Biochemist: The target is a DNA-binding MarR family transcriptional regulator from Mycobacteriaceae: MDDGCLEFPPSDPPALDDTEQRSWQHFLDAAMRLYILLNRKLMDAHKLTLFDVLLLEMLAASHSGSARMGDLAHALMLTPSRVSQQIRRLESQGLVQRSTSNRDRRGVVATITHDGLARIRPALVTYAKAVRRHYLNQLSRPQMAALGDSSRRINTGMNHLGPPANSAKKRLAKRLPNRASKDGPS

The starting design is a 64-residue minibinder: MPEYEKELRQIAKDLREGKIPPEQARRDLNLVVFYHSQETLDMEEIMDMQSLAERLWEEYKASQ

Folding the sequences together gives this model.
Amino acid sequence: MDDGCLEFPPSDPPALDDTEQRSWQHFLDAAMRLYILLNRKLMDAHKLTLFDVLLLEMLAASHSGSARMGDLAHALMLTPSRVSQQIRRLESQGLVQRSTSNRDRRGVVATITHDGLARIRPALVTYAKAVRRHYLNQLSRPQMAALGDSSRRINTGMNHLGPPANSAKKRLAKRLPNRASKDGPS
Amino acid sequence: MPEYEKELRQIAKDLREGKIPPEQARRDLNLVVFYHSQETLDMEEIMDMQSLAERLWEEYKASQ
Repeated sequence: MDDGCLEFPPSDPPALDDTEQRSWQHFLDAAMRLYILLNRKLMDAHKLTLFDVLLLEMLAASHSGSARMGDLAHALMLTPSRVSQQIRRLESQGLVQRSTSNRDRRGVVATITHDGLARIRPALVTYAKAVRRHYLNQLSRPQMAALGDSSRRINTGMNHLGPPANSAKKRLAKRLPNRASKDGPS
Repeated sequence: MPEYEKELRQIAKDLREGKIPPEQARRDLNLVVFYHSQETLDMEEIMDMQSLAERLWEEYKASQ
């Protein structure tokens, strides 16, 4: 048993006071538990993961039912490789089609199918009910507003981070890596 | 045996032996599931790790 397997919660230097530790720990616990809960409910009821639902909803909300793979990766904060694999799985289920992609690496576009639209609609109801029951209903209106504003401030502060080289990246948690907002490769 | 399974079973063992308190063990089980489920796109594997974590926790609670 090595200290290396428990690097997230202990942040010894600089030390957190009791209030800071509880605030940080509660936020992490809530985020992880909501993620696990949403995944489970969506997989049980609809055979879709949370990221499947988020991706399909993004396509369904677009004017054409379509989006470029790079835009999906950016919006979901996933690597292009991870999004490509997810699109392939959804395509194998008939929920998404890739277009103009046989030899065109630059223009791969994912489009939601009729079956995808039929699948996502009831999944969004399940998603919305779970968010209301397990997140929104736990908060008073002032708490909801304060949490929303606090989250916005934290996210805005992180927008100034440049993409680090892998060797220089601080290891705070196994979160999504800071990815550049540009997809860049050709 | 998958790495997540080794980690989950070790947490459950430490919990049953009193080496970690139940509140910490529950968080550690959740952390393992959170970390590994974001690393895989295999829905069956995600369901298996979630089910194992829940079963290990329920077995502990039932023994109390």

How does it sit on the target?

Structural biologist: Its second helix lies along target Asp29, Met32, Tyr35 and Ile36. The following loop meets target Arg82, Gln85, Gln86 and Arg89, and its third helix covers the area around target Met43. These structures and every change in binding are computed, with no measurement to confirm them.

Biochemist: The first edit to the binder is Gln50→Leu, in the third helix, where glutamine rests against target Arg40. Tell me plainly whether it helps or harms binding.

Structural biologist: It is predicted to harm it. No reliable pose emerges, so there are no new contacts to interpret. Perhaps this position needs a polar amide.

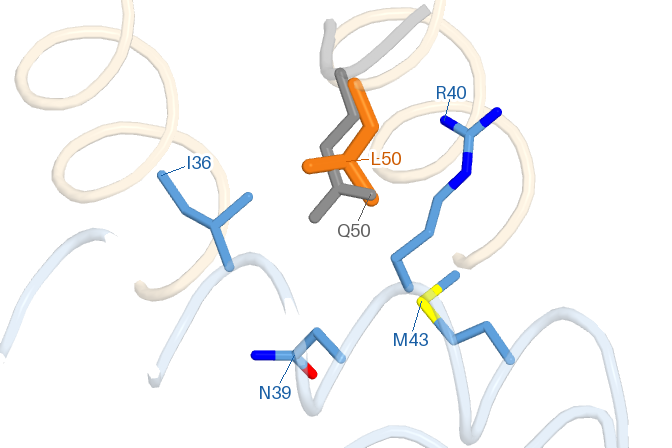
Gln50→Leu, with the old side chain gray, the new one orange, and target Ile36, Asn39, Arg40 and Met43 blue. Here and below, any dashes link polar atoms that lie close in one sampled model; a bond that most other predictions lack is treated as absent in the text.

Biochemist: Binder Asn30, in the second helix, touches target Ile36. By your best estimate, does Asn30→Gln strengthen, weaken or preserve binding?

Structural biologist: Weakens, by this estimate. The binder cannot be placed with confidence. Since the amide is retained, the extra length may be the trouble.

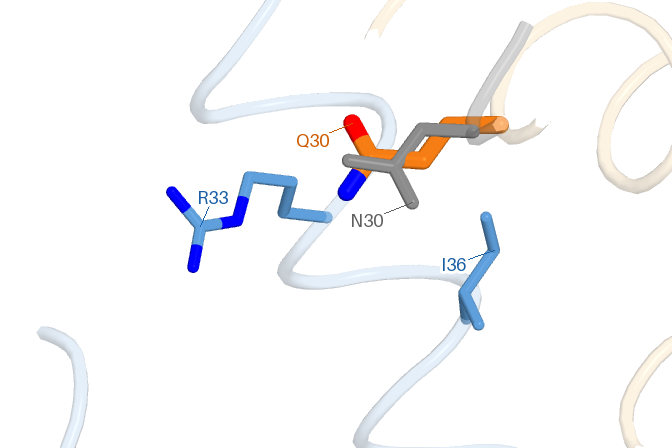
Asn30→Gln beside target Arg33 and Ile36.

Biochemist: Binder Met47, in the third helix, leans on target Met43. Predict the consequence of Met47→Arg for target engagement.

Structural biologist: Probably stronger engagement, and this becomes the running best. Arginine forms a salt bridge with target Asp44, which likely repays more than the hydrophobic contact it replaces.

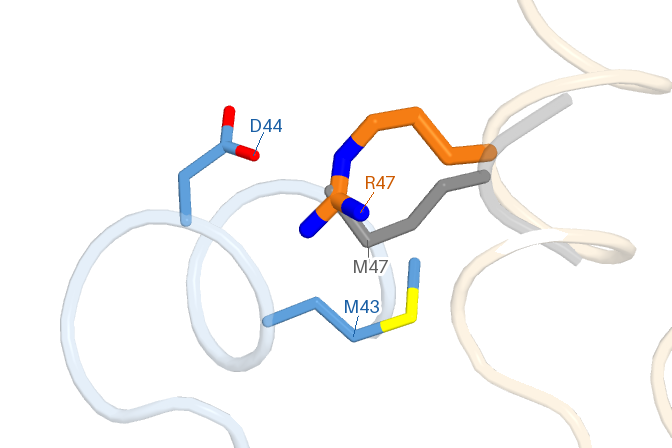
Met47→Arg beside target Met43 and Asp44.

Biochemist: Binder Ser37, in the second helix, only grazes target Tyr35 and Asn39. Does Ser37→Gln hold the target more firmly than the running best does?

Structural biologist: No, less firmly, as modelled. Glutamine lies against target Tyr35 and hydrogen-bonds to target Asn39, so the contacts alone do not explain the loss.

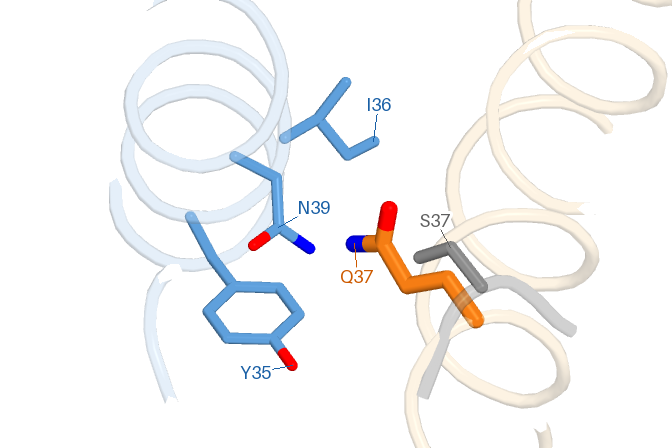
Ser37→Gln with target Tyr35, Ile36 and Asn39.

Biochemist: Binder Ile46, in the third helix, sits against target Met43. Good or bad for binding: Ile46→Gln?

Structural biologist: Bad, the prediction says. Glutamine keeps that contact and hydrogen-bonds to target Asn39. Binder Ser37 settles against target Tyr35, but binder Gln50 loses a contact it has in the running best, with target Ile36. A polar group may suit this hydrophobic spot poorly.

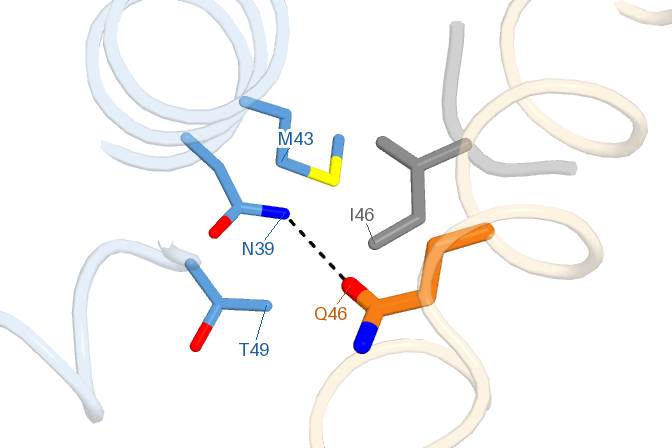
Ile46→Gln with target Asn39, Met43 and Thr49.

Biochemist: The binder's own Met43, in the third helix, nestles among target Met43, Lys47, Leu48 and Thr49. Is Met43→Ile worth synthesizing for tighter binding?

Structural biologist: No, it is predicted to bind worse. Isoleucine keeps those neighbours and adds target Arg89, but its branched shape may fit less comfortably than flexible methionine.

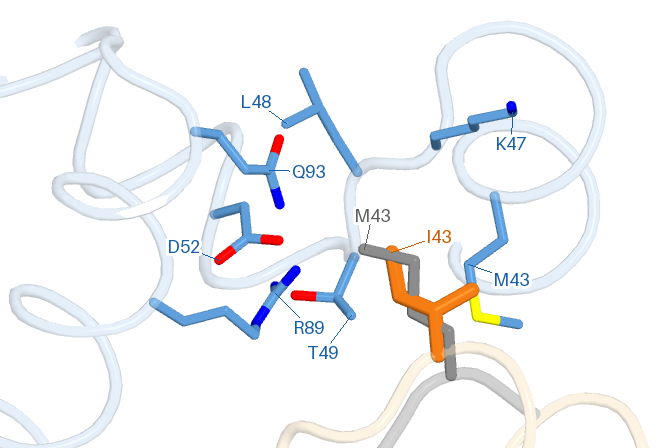
Binder Met43→Ile among target Met43, Lys47, Leu48, Thr49 and Arg89.

Biochemist: Binder Arg47 has its salt bridge to target Asp44. Plainly, does Arg47→Asn help or harm?

Structural biologist: It harms predicted binding. Asparagine hydrogen-bonds to target Arg40 instead. With both methionine and asparagine trailing arginine, a positive charge within reach of target Asp44 seems to be what matters.

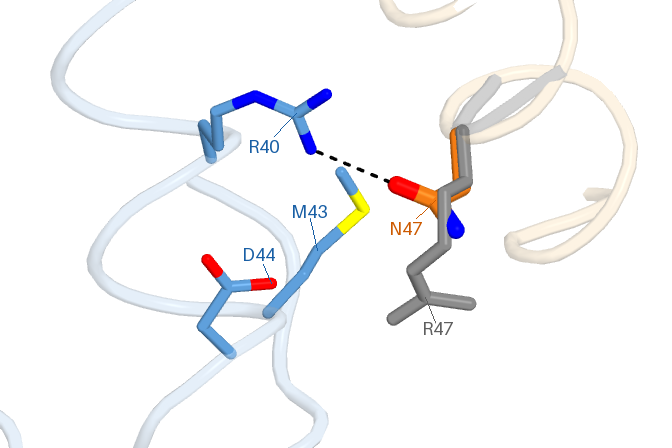
Arg47→Asn with target Arg40, Met43 and Asp44.

Biochemist: Back to binder Ile46, against target Met43. Would you estimate that Ile46→Leu strengthens, weakens or preserves binding?

Structural biologist: Weakens, as computed. Leucine still touches target Met43, and, as with glutamine, binder Ser37 gains target Tyr35 while binder Gln50 loses target Ile36. Hydrophobicity alone is apparently insufficient, and isoleucine's particular shape may set how the helix sits.

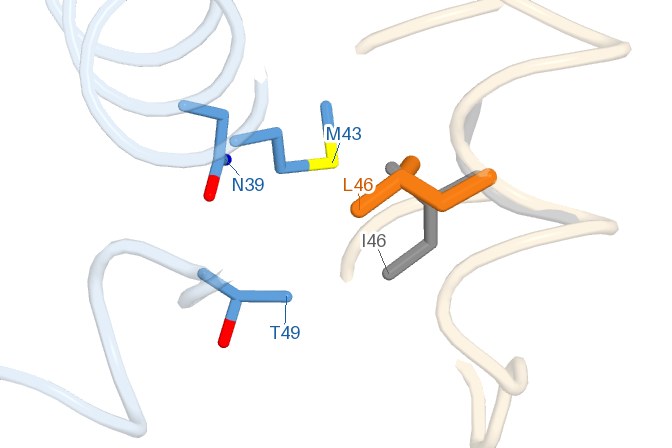
Ile46→Leu with target Asn39, Met43 and Thr49, the old binder laid onto the new pose.

Biochemist: Binder Met43 still lies among target Met43, Lys47, Leu48 and Thr49. What do you predict for engagement with Met43→Val?

Structural biologist: Much weaker engagement is expected, and no dependable pose is found. Isoleucine and valine both branch near the backbone, and the smaller fares worse, suggesting that this site needs methionine's reach and flexibility.

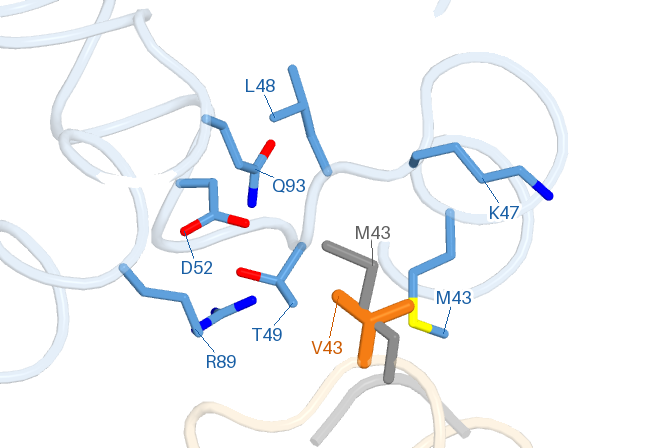
Binder Met43→Val among target Met43, Lys47, Leu48, Thr49 and Arg89.

Biochemist: I'm curious about Asn30→Tyr, where the binder's asparagine touches target Ile36. Is the target held more firmly than by the running best?

Structural biologist: No, less firmly, by prediction. Tyrosine touches target Arg33 as well as Ile36, and binder Arg27 picks up target Gln25. Those gains do not explain the result, though glutamine and tyrosine together suggest that extra size is unwelcome here.

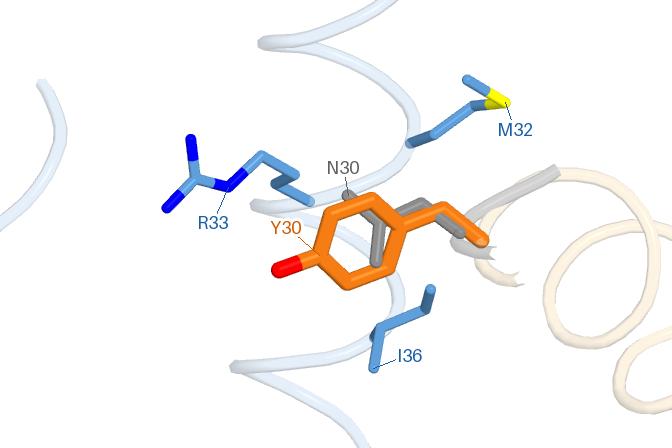
Asn30→Tyr with target Met32, Arg33 and Ile36.

Biochemist: Binder Phe34, in the second helix, lies on target Met32 and Tyr35. Is Phe34→Val good or bad for binding?

Structural biologist: Neither, as modelled, so phenylalanine stays. Valine keeps both partners and adds target Ile36, while binder Asn30 reaches target Met32 and binder Ser37 hydrogen-bonds to target Tyr35. These adjustments may make up for the missing ring.

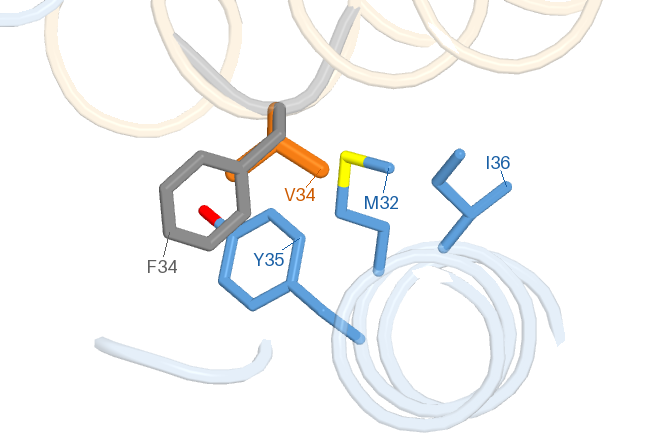
Phe34→Val with target Met32, Tyr35 and Ile36, the old binder laid onto the new pose.

Biochemist: In the binder's loop, Leu41 touches target Gln85 and Gln86, and its backbone hydrogen-bonds to target Arg89. Is Leu41→Pro worth making if I want tighter binding?

Structural biologist: Yes, likely worth it. The predicted gain is large, and it joins Arg47 in the running best. Proline keeps those interactions and also touches target Arg82, which gains hydrogen bonds to the backbone of binder Glu39 and Thr40. Proline's ring restricts the backbone, plausibly holding the loop with its carbonyls toward that arginine.

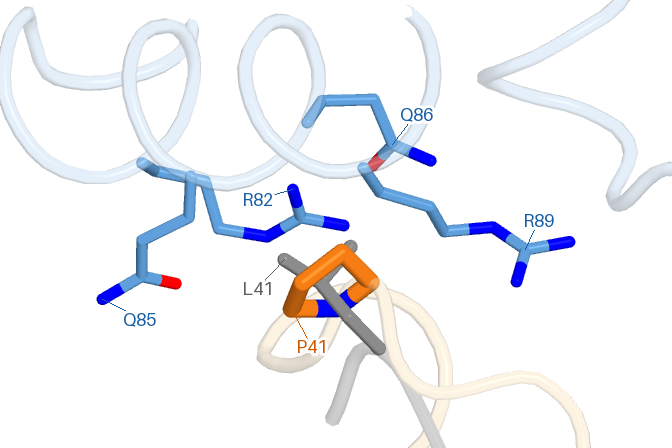
Leu41→Pro with target Arg82, Gln85, Gln86 and Arg89.

Biochemist: With that proline in place, binder Ile46 touches target Met43 and Thr49. Tell me plainly whether Ile46→Gln helps or harms in this round.

Structural biologist: Harms, according to the prediction. Glutamine keeps both contacts and hydrogen-bonds to target Asn39. Hydrogen bonds also appear from binder Ser37 to target Tyr35 and from binder Arg47 to the backbone of target Met43. They may not repay the loss of isoleucine's fit and the cost of stripping water from an amide.

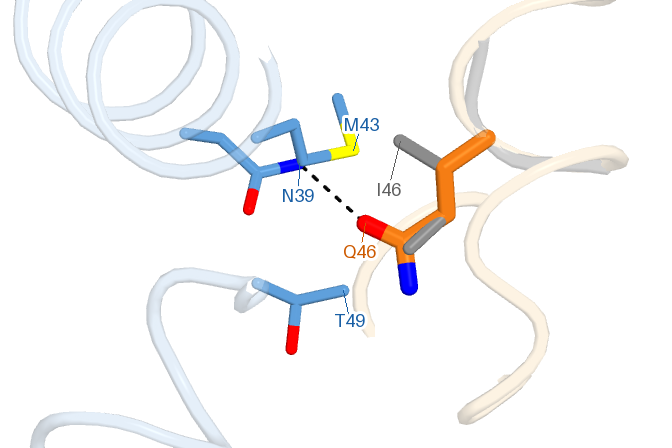
Ile46→Gln with target Asn39, Met43 and Thr49, the old binder laid onto the new pose.

Biochemist: Binder Met49, in the third helix, makes no lasting contact with the target. What is your best estimate for Met49→Ala: stronger, weaker or preserved binding?

Structural biologist: Far weaker, by this estimate. Alanine has no consistent target partner either, but binder Gln50 loses its hydrogen bond to the backbone of target Ile36. Methionine may support the binder's own fold and so position its neighbour.

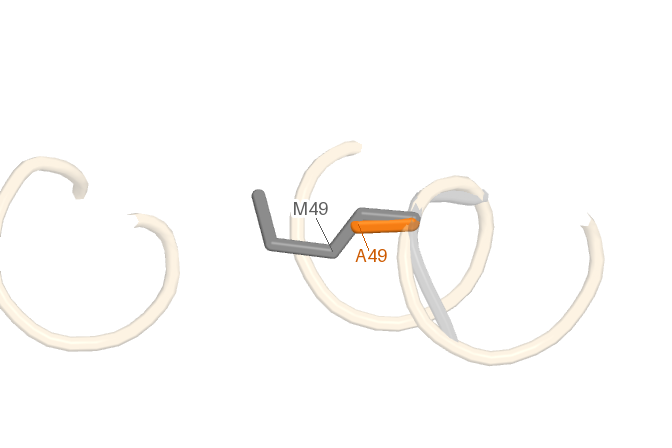
Met49→Ala, the old binder laid onto the new pose, with no target residue close enough to draw.

Biochemist: Binder Asn30 still touches target Ile36. Predict what Asn30→Tyr does to engagement now that the loop carries proline.

Structural biologist: Probably weaker engagement. Tyrosine again meets target Arg33 and Ile36, and the backbone of binder Glu39 loses its hydrogen bond to target Arg82. The bulky ring may shift the helix enough to disturb its far end.

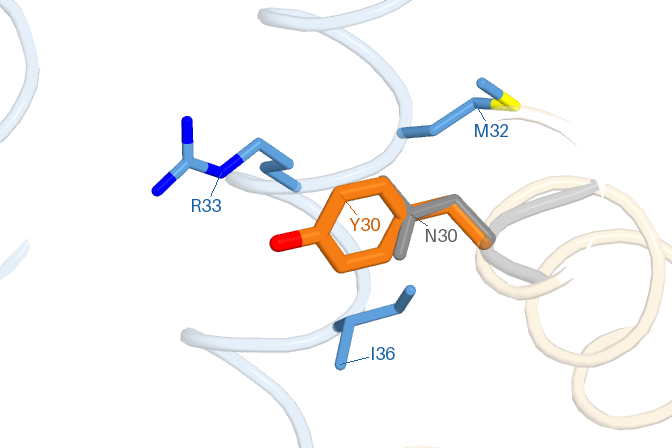
Asn30→Tyr with target Met32, Arg33 and Ile36, the old binder laid onto the new pose.

Biochemist: Which design comes out best overall?

Structural biologist: Met47→Arg/Leu41→Pro, which has a confidently modelled interface and is predicted to bind far better than the start. Its sequence is: MPEYEKELRQIAKDLREGKIPPEQARRDLNLVVFYHSQETPDMEEIRDMQSLAERLWEEYKASQ

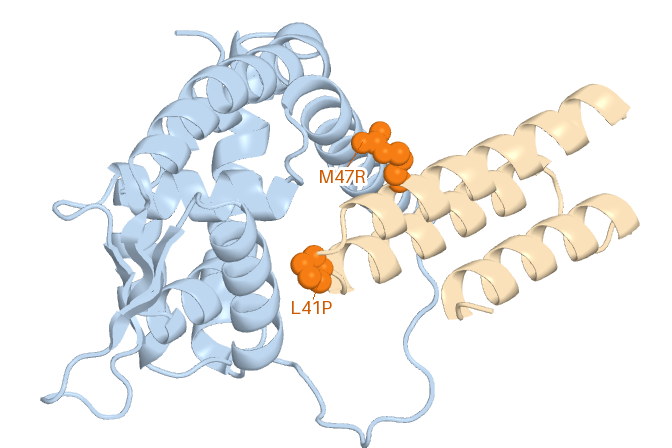
The whole final complex, with the target pale blue, the binder pale orange, and the Met47→Arg/Leu41→Pro side chains as orange spheres.

Biochemist: So what does this target want from a binder?

Structural biologist: The predictions favor proline at binder position 41, in a loop that offers its backbone to target Arg82 and Arg89, and a long, positive side chain at 47 to pair with target Asp44. Around target Met43, they favor flexible methionine at binder position 43 and isoleucine at 46, along with Gln50 to meet target Ile36 and Met49 as likely internal support. On the binder's second helix, they favor compact, polar Asn30 and Ser37, and a hydrophobic residue at 34 against target Met32 and Tyr35, where phenylalanine and valine do about equally well.

They argue against enlarging binder positions 30 or 37, putting shorter, branched residues at 43, using leucine or glutamine at 46, removing the charge at 47, trimming 49, or making 50 hydrophobic. Extra contacts alone are a poor guide, since several edits add them and still weaken predicted binding.